# Editing a minibinder against glutathione-dependent peroxiredoxin

Target, glutathione-dependent peroxiredoxin: MTIAVGERLPEGSLKKASPEGAEDVQVKDFFAGRKVVLFGVPGAFTPTCSTNHLPGFVENYDNILERGVDEIAVLSVNDHHVMGAWARFTGAEEKITFLADGNGAFTKALGLEADLSVAGLGVRSSRFSMLVEDGVVKELNVEDSPGKAEKSGAAKILEQI

Starting binder: SLAEDIRRLEEEAERLKAKYRRGGKLEAEFEFGARVAELFLKYGDEALPDLKRITNEFARFVKSQ

In silico complex, binder last:
Amino acid sequence: MTIAVGERLPEGSLKKASPEGAEDVQVKDFFAGRKVVLFGVPGAFTPTCSTNHLPGFVENYDNILERGVDEIAVLSVNDHHVMGAWARFTGAEEKITFLADGNGAFTKALGLEADLSVAGLGVRSSRFSMLVEDGVVKELNVEDSPGKAEKSGAAKILEQI
Amino acid sequence: SLAEDIRRLEEEAERLKAKYRRGGKLEAEFEFGARVAELFLKYGDEALPDLKRITNEFARFVKSQ
Repeated sequence: MTIAVGERLPEGSLKKASPEGAEDVQVKDFFAGRKVVLFGVPGAFTPTCSTNHLPGFVENYDNILERGVDEIAVLSVNDHHVMGAWARFTGAEEKITFLADGNGAFTKALGLEADLSVAGLGVRSSRFSMLVEDGVVKELNVEDSPGKAEKSGAAKILEQI
Repeated sequence: SLAEDIRRLEEEAERLKAKYRRGGKLEAEFEFGARVAELFLKYGDEALPDLKRITNEFARFVKSQ
């Protein structure tokens, strides 16, 4: 069951990844007392994620923070080594926090998983964006198809902040 | 060499565009992404200009579909 606007984020553990390493973060602690834009991608290094979805948030970073957002984070079902490499590849680590959901547990708890097992890709994240305040979902935008980066983009979330 | 690996990636990108058109959309994007990641881990920053160029070209193709 997909998380609804007004619900609190489920508990979980993620890895905050960078080119230099990673640290464990608890979802509760990461979101506590803060206004966070969280977006999800099907996979690091894929073209749509790398050139459309993530760069949209980088380009709008200042505008989003001016609206009172404390942090912008990307979630993907990838191990933290891949996410750290992707942070370097994109050059976005100064603006975007890279959150690795390596076992997909948090993504599944959100009900935002995409089952790509037929393609041999396992269970991944849908493409989404959300606004979270103090751990409570205030806005949620989920793409109809994982290959589209339209309603989950930075332009839409900016209208909703 | 980097040059040889980049040429191979460009050839693979054309194959993956055909796969995308046939309906293997996310599969093609993930397969492409894995090859980019492999070369980035192998060559680091030296490969960045070429890898970003080829990734941008593939993403433009995807957007045009």

All structures and binding effects here were computed rather than measured, and may be mistaken.

## Mutant 1: F58L

In the first parent, the starting binder, Phe58 of helix 3 rested on target Pro47. Predicted binding after F58L was weaker. Leucine still reached Pro47, suggesting that an aromatic face suited the proline ring better.

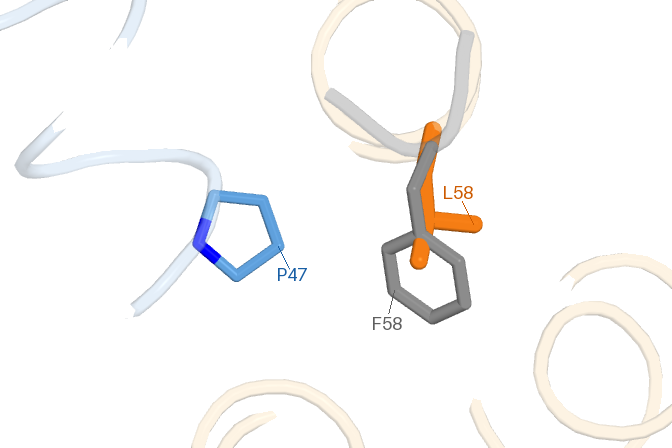
F58L beside target Pro47, with the old side chain gray, the new one orange and the target blue. Dashes in these pictures mark polar contacts in a single prediction; the description keeps to bonds found in a majority of the models.

## Mutant 2: E4A/A59V

Binder Glu4, in helix 1, had no stable target contact, while Ala59, in helix 3, touched target Pro47 and Thr51. The binder bearing E4A/A59V was predicted to underperform the parent. Ala4 remained uninvolved and Val59 kept both partners, but binder Glu29 lost its hydrogen bond to the target Thr48 backbone. Valine's bulk may have shifted the fit.

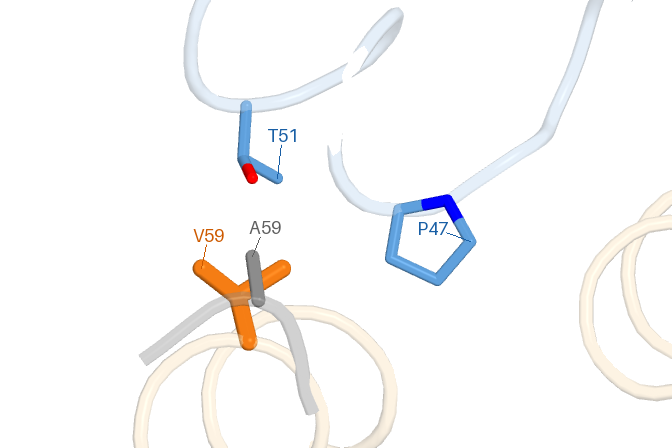
A59V beside target Pro47 and Thr51.

## Mutant 3: D45W/K52I

In binder helix 3, Asp45 formed a salt bridge with target Arg88, and Lys52 lay against target Phe89, hydrogen-bonding to its backbone. Under D45W/K52I, the modelled interface became much weaker. The mutant could not be placed reliably, though neither new side chain could have supplied those polar interactions.

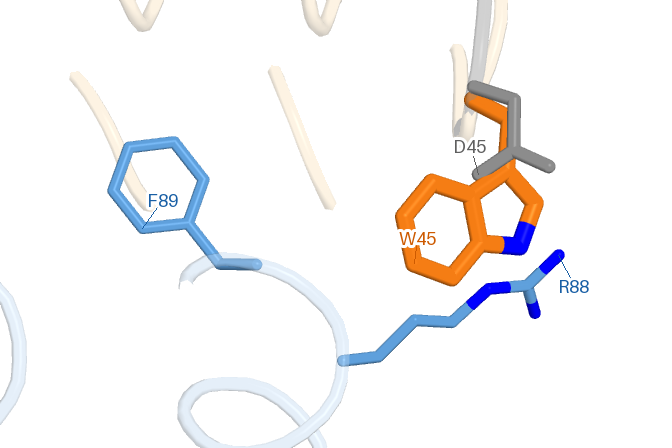
D45W laid onto the parent's pose, near target Arg88 and Phe89.

## Mutant 4: E27D/F58V

Binder Glu27, in helix 2, touched target Ala119, and binder Phe58 covered target Pro47. Computed binding after E27D/F58V was weaker. Asp27 only grazed target Ala119 and Leu121, while Val58 stayed on Pro47. Either shortened side chain could have loosened the packing.

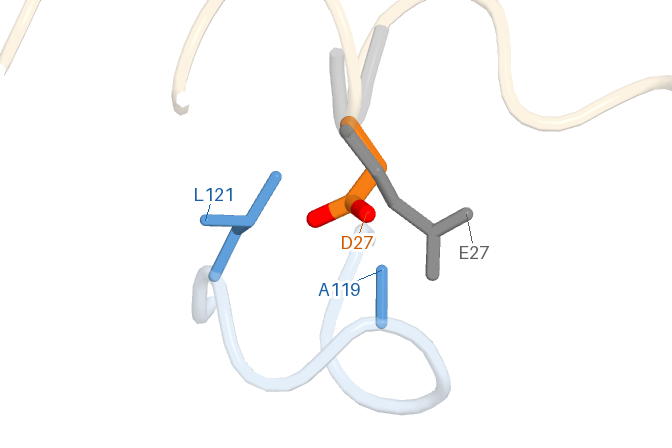
E27D beside target Ala119 and Leu121.

## Mutant 5: L48V/T55V

Along binder helix 3, Leu48 met target Phe89, and Thr55 met target Pro47 and Thr51. The L48V/T55V binder fell far short of the parent in the prediction. Val48 scarcely reached Phe89, and Val55 kept only Thr51, so reduced packing was a plausible cause.

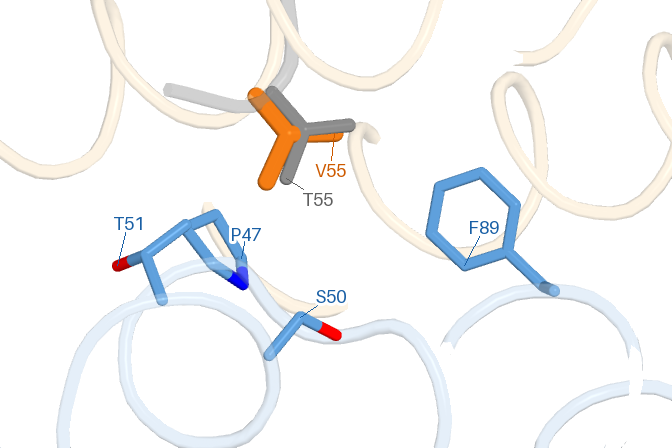
T55V among target Pro47, Ser50, Thr51 and Phe89.

## Mutant 6: I54L

Binder Ile54, in helix 3, made no lasting contact with the target. Under I54L, the predicted interface became much stronger, and this mutant became the parent. Leu54 made no lasting contact either, so contacts did not explain the gain. Leucine's greater helix propensity may have steadied the binder.

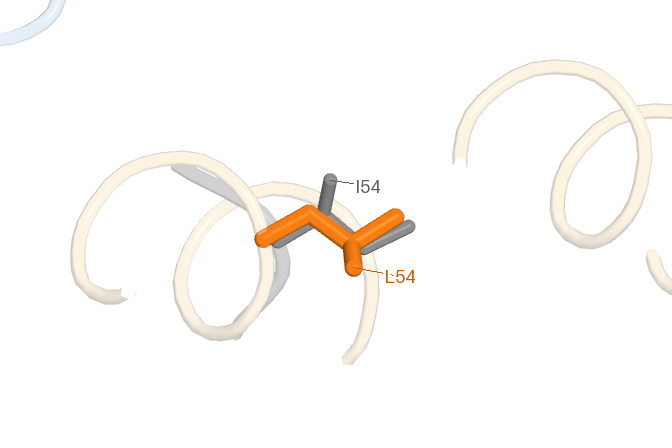
I54L, with no target residue near enough to draw.

## Mutant 7: E29M/T55Y

Binder Glu29, in helix 2, touched target Thr46 and Pro47 and hydrogen-bonded to the side chain and backbone of target Thr48. Binder Thr55 touched Pro47. Predicted binding after E29M/T55Y was weaker. Tyr55 added packing and hydrogen bonds to the backbone of target Phe45 and Thr46, but Met29 lost the Thr48 bonds, and binder Phe30 left target Gly43 and Arg124. These losses may have outweighed the gains.

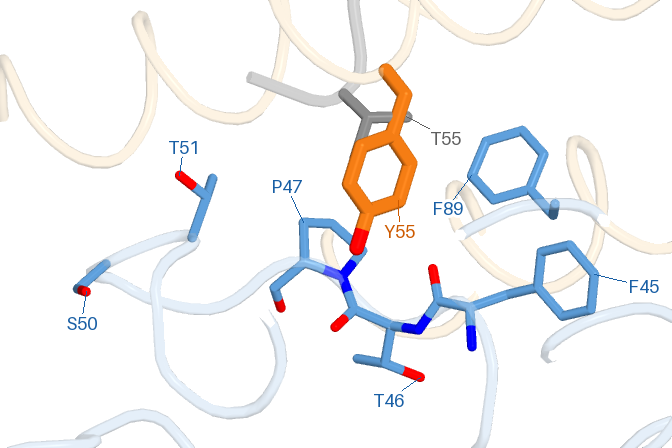
T55Y among target Phe45, Thr46, Pro47 and Phe89.

## Mutant 8: G33W/T55H

Binder Gly33, in helix 2, brushed target Phe45 and Thr46, while binder Thr55 met target Pro47. The binder bearing G33W/T55H was predicted to underperform the parent severely. No dependable binding arrangement emerged. Tryptophan may have overfilled the space beside glycine, although histidine could also have contributed.

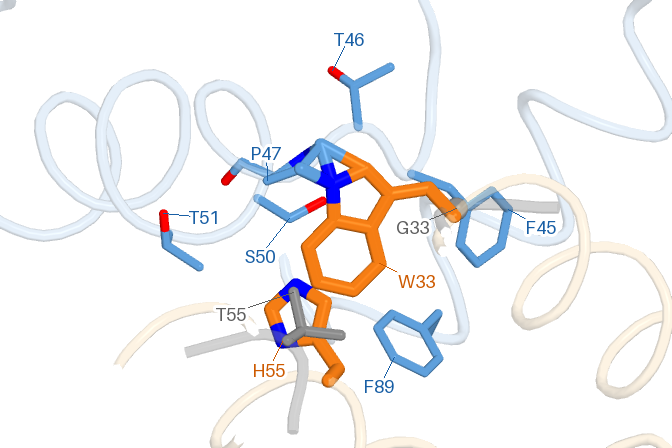
G33W and T55H near target Phe45, Thr46, Pro47 and Thr51.

## Mutant 9: L26I/L41F

In binder helix 2, Leu26 touched target Leu116 and Pro146, while Leu41 hardly reached target Ala85. Under L26I/L41F, the modelled interface became stronger, and both edits were kept. Ile26 retained only Pro146, but binder Phe41 and Phe40 now both rested on Ala85. Better coverage of this small nonpolar residue may have helped.

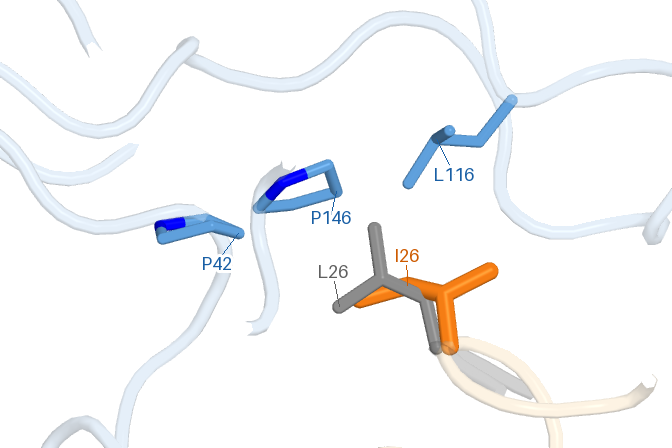
L26I near target Pro42, Leu116 and Pro146.

## Mutant 10: K63R

Binder Lys63, late in helix 3, skimmed target Asn52. Expected binding after K63R was weaker. Arg63 gained a hydrogen bond to Asn52, but binder Asn56 lost its packing against target Thr51. A peripheral hydrogen bond, competing with water, may have been poor compensation.

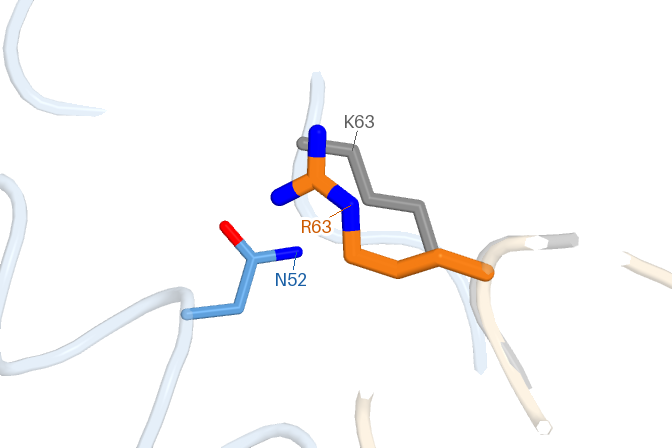
K63R beside target Asn52.

## Mutant 11: E29N/F30L

Binder Glu29 touched target Pro47 and hydrogen-bonded to Thr48, while its helix 2 neighbor Phe30 nestled among target Pro42, Gly43, Thr46, Leu116, Leu121 and Arg124. The E29N/F30L binder was predicted to perform far below the parent. Asn29 lost the hydrogen bonds, and Leu30 kept only Thr46, Leu121 and Arg124. Both replacements were probably too small, though their effects were not separated.

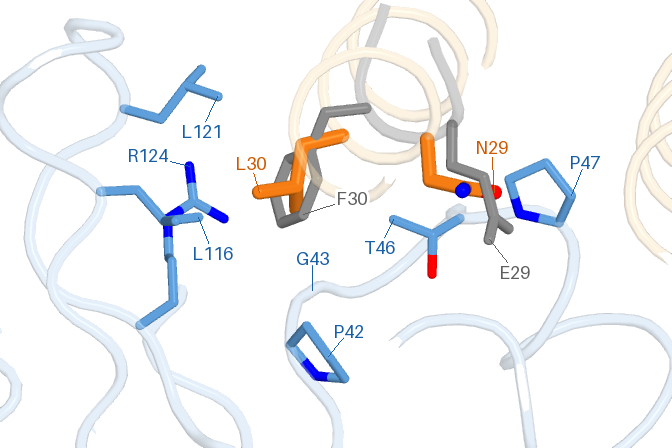
E29N and F30L near target Pro42, Thr46, Pro47, Leu116, Leu121 and Arg124.

## Mutant 12: K52R/A59G

In this parent, Lys52 lay against target Phe89, and Ala59 against target Pro47 and Thr51. Under K52R/A59G, the computed interface became stronger, and both edits were carried forward. Arg52 hydrogen-bonded to the backbone of target Arg88 and Phe89, while Gly59 made only glancing contacts. The new bonds may have outweighed repulsion from the nearby, positively charged Arg88.

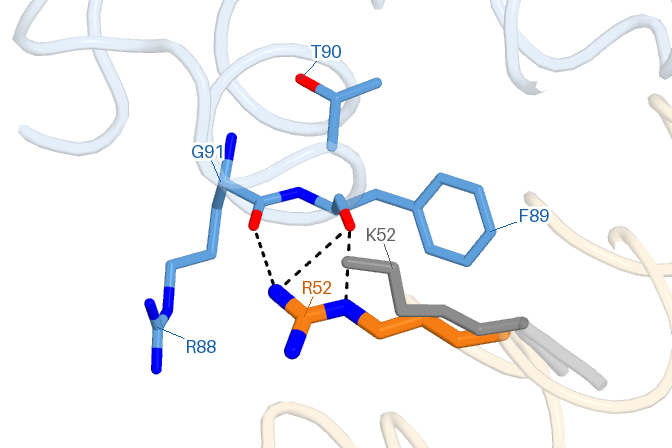
K52R beside target Arg88, Phe89, Thr90 and Gly91.

## Mutant 13: I26M/L51Y

Binder Ile26 touched target Pro146, and binder Leu51, in helix 3, grazed target Phe89. Predicted binding after I26M/L51Y was much weaker. Met26 added target Leu116 and Tyr51 settled against Phe89, while binder Glu27 lost target Ala119. These contacts did not explain so large a decline.

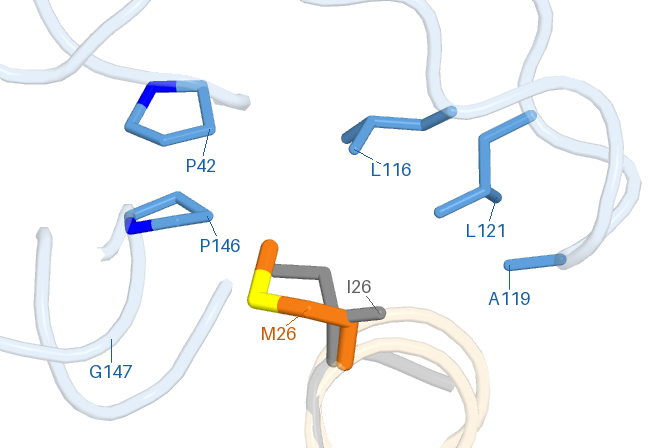
I26M near target Leu116, Ala119 and Pro146.

## Mutant 14: L48F

Binder Leu48 leaned on target Phe89. The binder bearing L48F was predicted to underperform the parent. Phe48 kept that contact, but binder Arg52 lost its packing against Phe89 and its bond to the target Arg88 backbone. The larger ring probably displaced the arginine, one helical turn away.

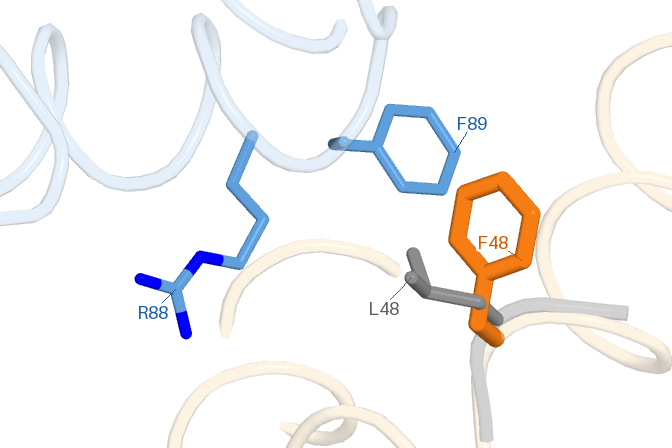
L48F beside target Arg88 and Phe89.

## Mutant 15: F40V

Binder Phe40, in helix 2, touched target Phe45, Ala85, Arg88 and Phe89. Under F40V, the modelled interface was about as strong as before, and the parent was retained. Val40 touched only Phe45, suggesting that the ring's other contacts brought little net benefit.

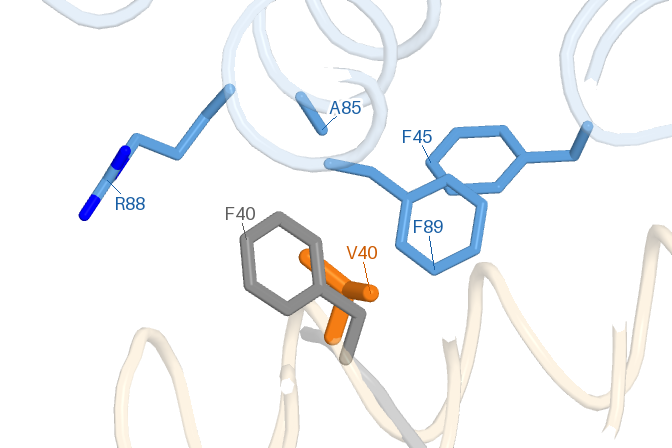
F40V among target Phe45, Ala85, Arg88 and Phe89.

## Mutant 16: F41Y/F58I

Binder Phe41 and Phe58 rested on target Ala85 and Pro47, respectively. Computed binding after F41Y/F58I was weaker. Both contacts survived. Losing the ring at position 58 again accompanied a decline, although tyrosine's added hydroxyl may also have mattered.

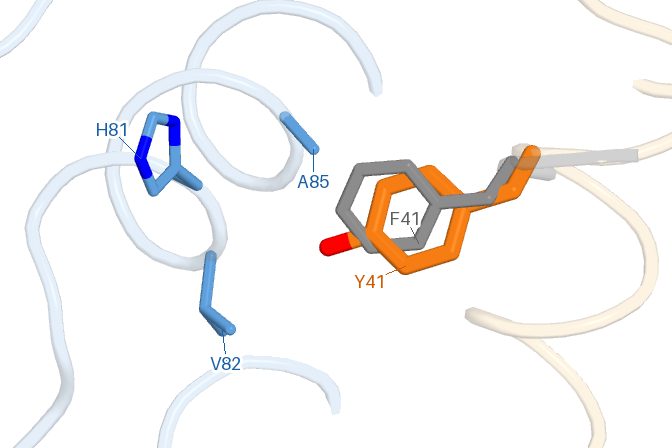
F41Y near target His81, Val82 and Ala85.

## Mutant 17: E29Y/N56L

Binder Glu29 touched target Pro47 and hydrogen-bonded to Thr48, while binder Asn56, in helix 3, brushed target Thr51. The E29Y/N56L binder trailed the parent by a wide predicted margin. Leu56 packed against Thr51, and Tyr29 bonded to target Thr46, Arg127 and the Thr48 backbone. However, the Thr48 side-chain bond vanished, and binder Phe30 lost target Gly43 and Arg124, suggesting that tyrosine unseated its neighbor.

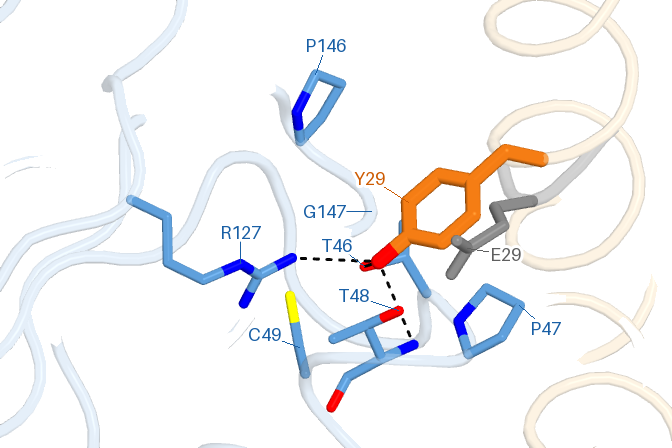
E29Y near target Thr46, Pro47, Thr48 and Arg127.

## The final design

The best design was mutant 12, which carried L26I/L41F/K52R/I54L/A59G. Its interface was confidently modelled, and its predicted binding was much stronger than the starting binder's.

Final sequence: SLAEDIRRLEEEAERLKAKYRRGGKIEAEFEFGARVAELFFKYGDEALPDLRRLTNEFGRFVKSQ

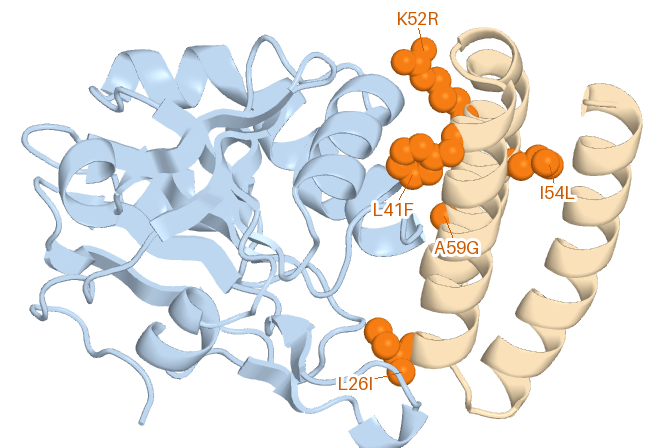
The final complex, with the target pale blue, the binder pale orange and side chains changed from the start as orange spheres.

## What the predictions favored

On binder helix 2, the predictions favored a glutamate at 29 to accept hydrogen bonds from target Thr48, and a phenylalanine at 30 to fill the site around target Pro42, Leu116 and Leu121. Ile26 and Phe41 helped as a pair, while position 40 tolerated a smaller nonpolar side chain.

On helix 3, they favored an aromatic ring at 58 against target Pro47, leucine at 48 against target Phe89, and Arg52, tested together with Gly59, bonding to the target backbone. Asp45 retained its salt bridge to target Arg88. Leu54 gave the only large gain, so positions outside the interface also deserved attention.

The predictions argued against resizing binder Leu48, removing the Phe58 ring or placing arginine at 63. On evidence from paired edits only, they also disfavored replacing Glu29, Phe30, Asp45 or Thr55, and adding bulk at 33, 51 or 59. New contacts often failed to help when existing ones were lost with them.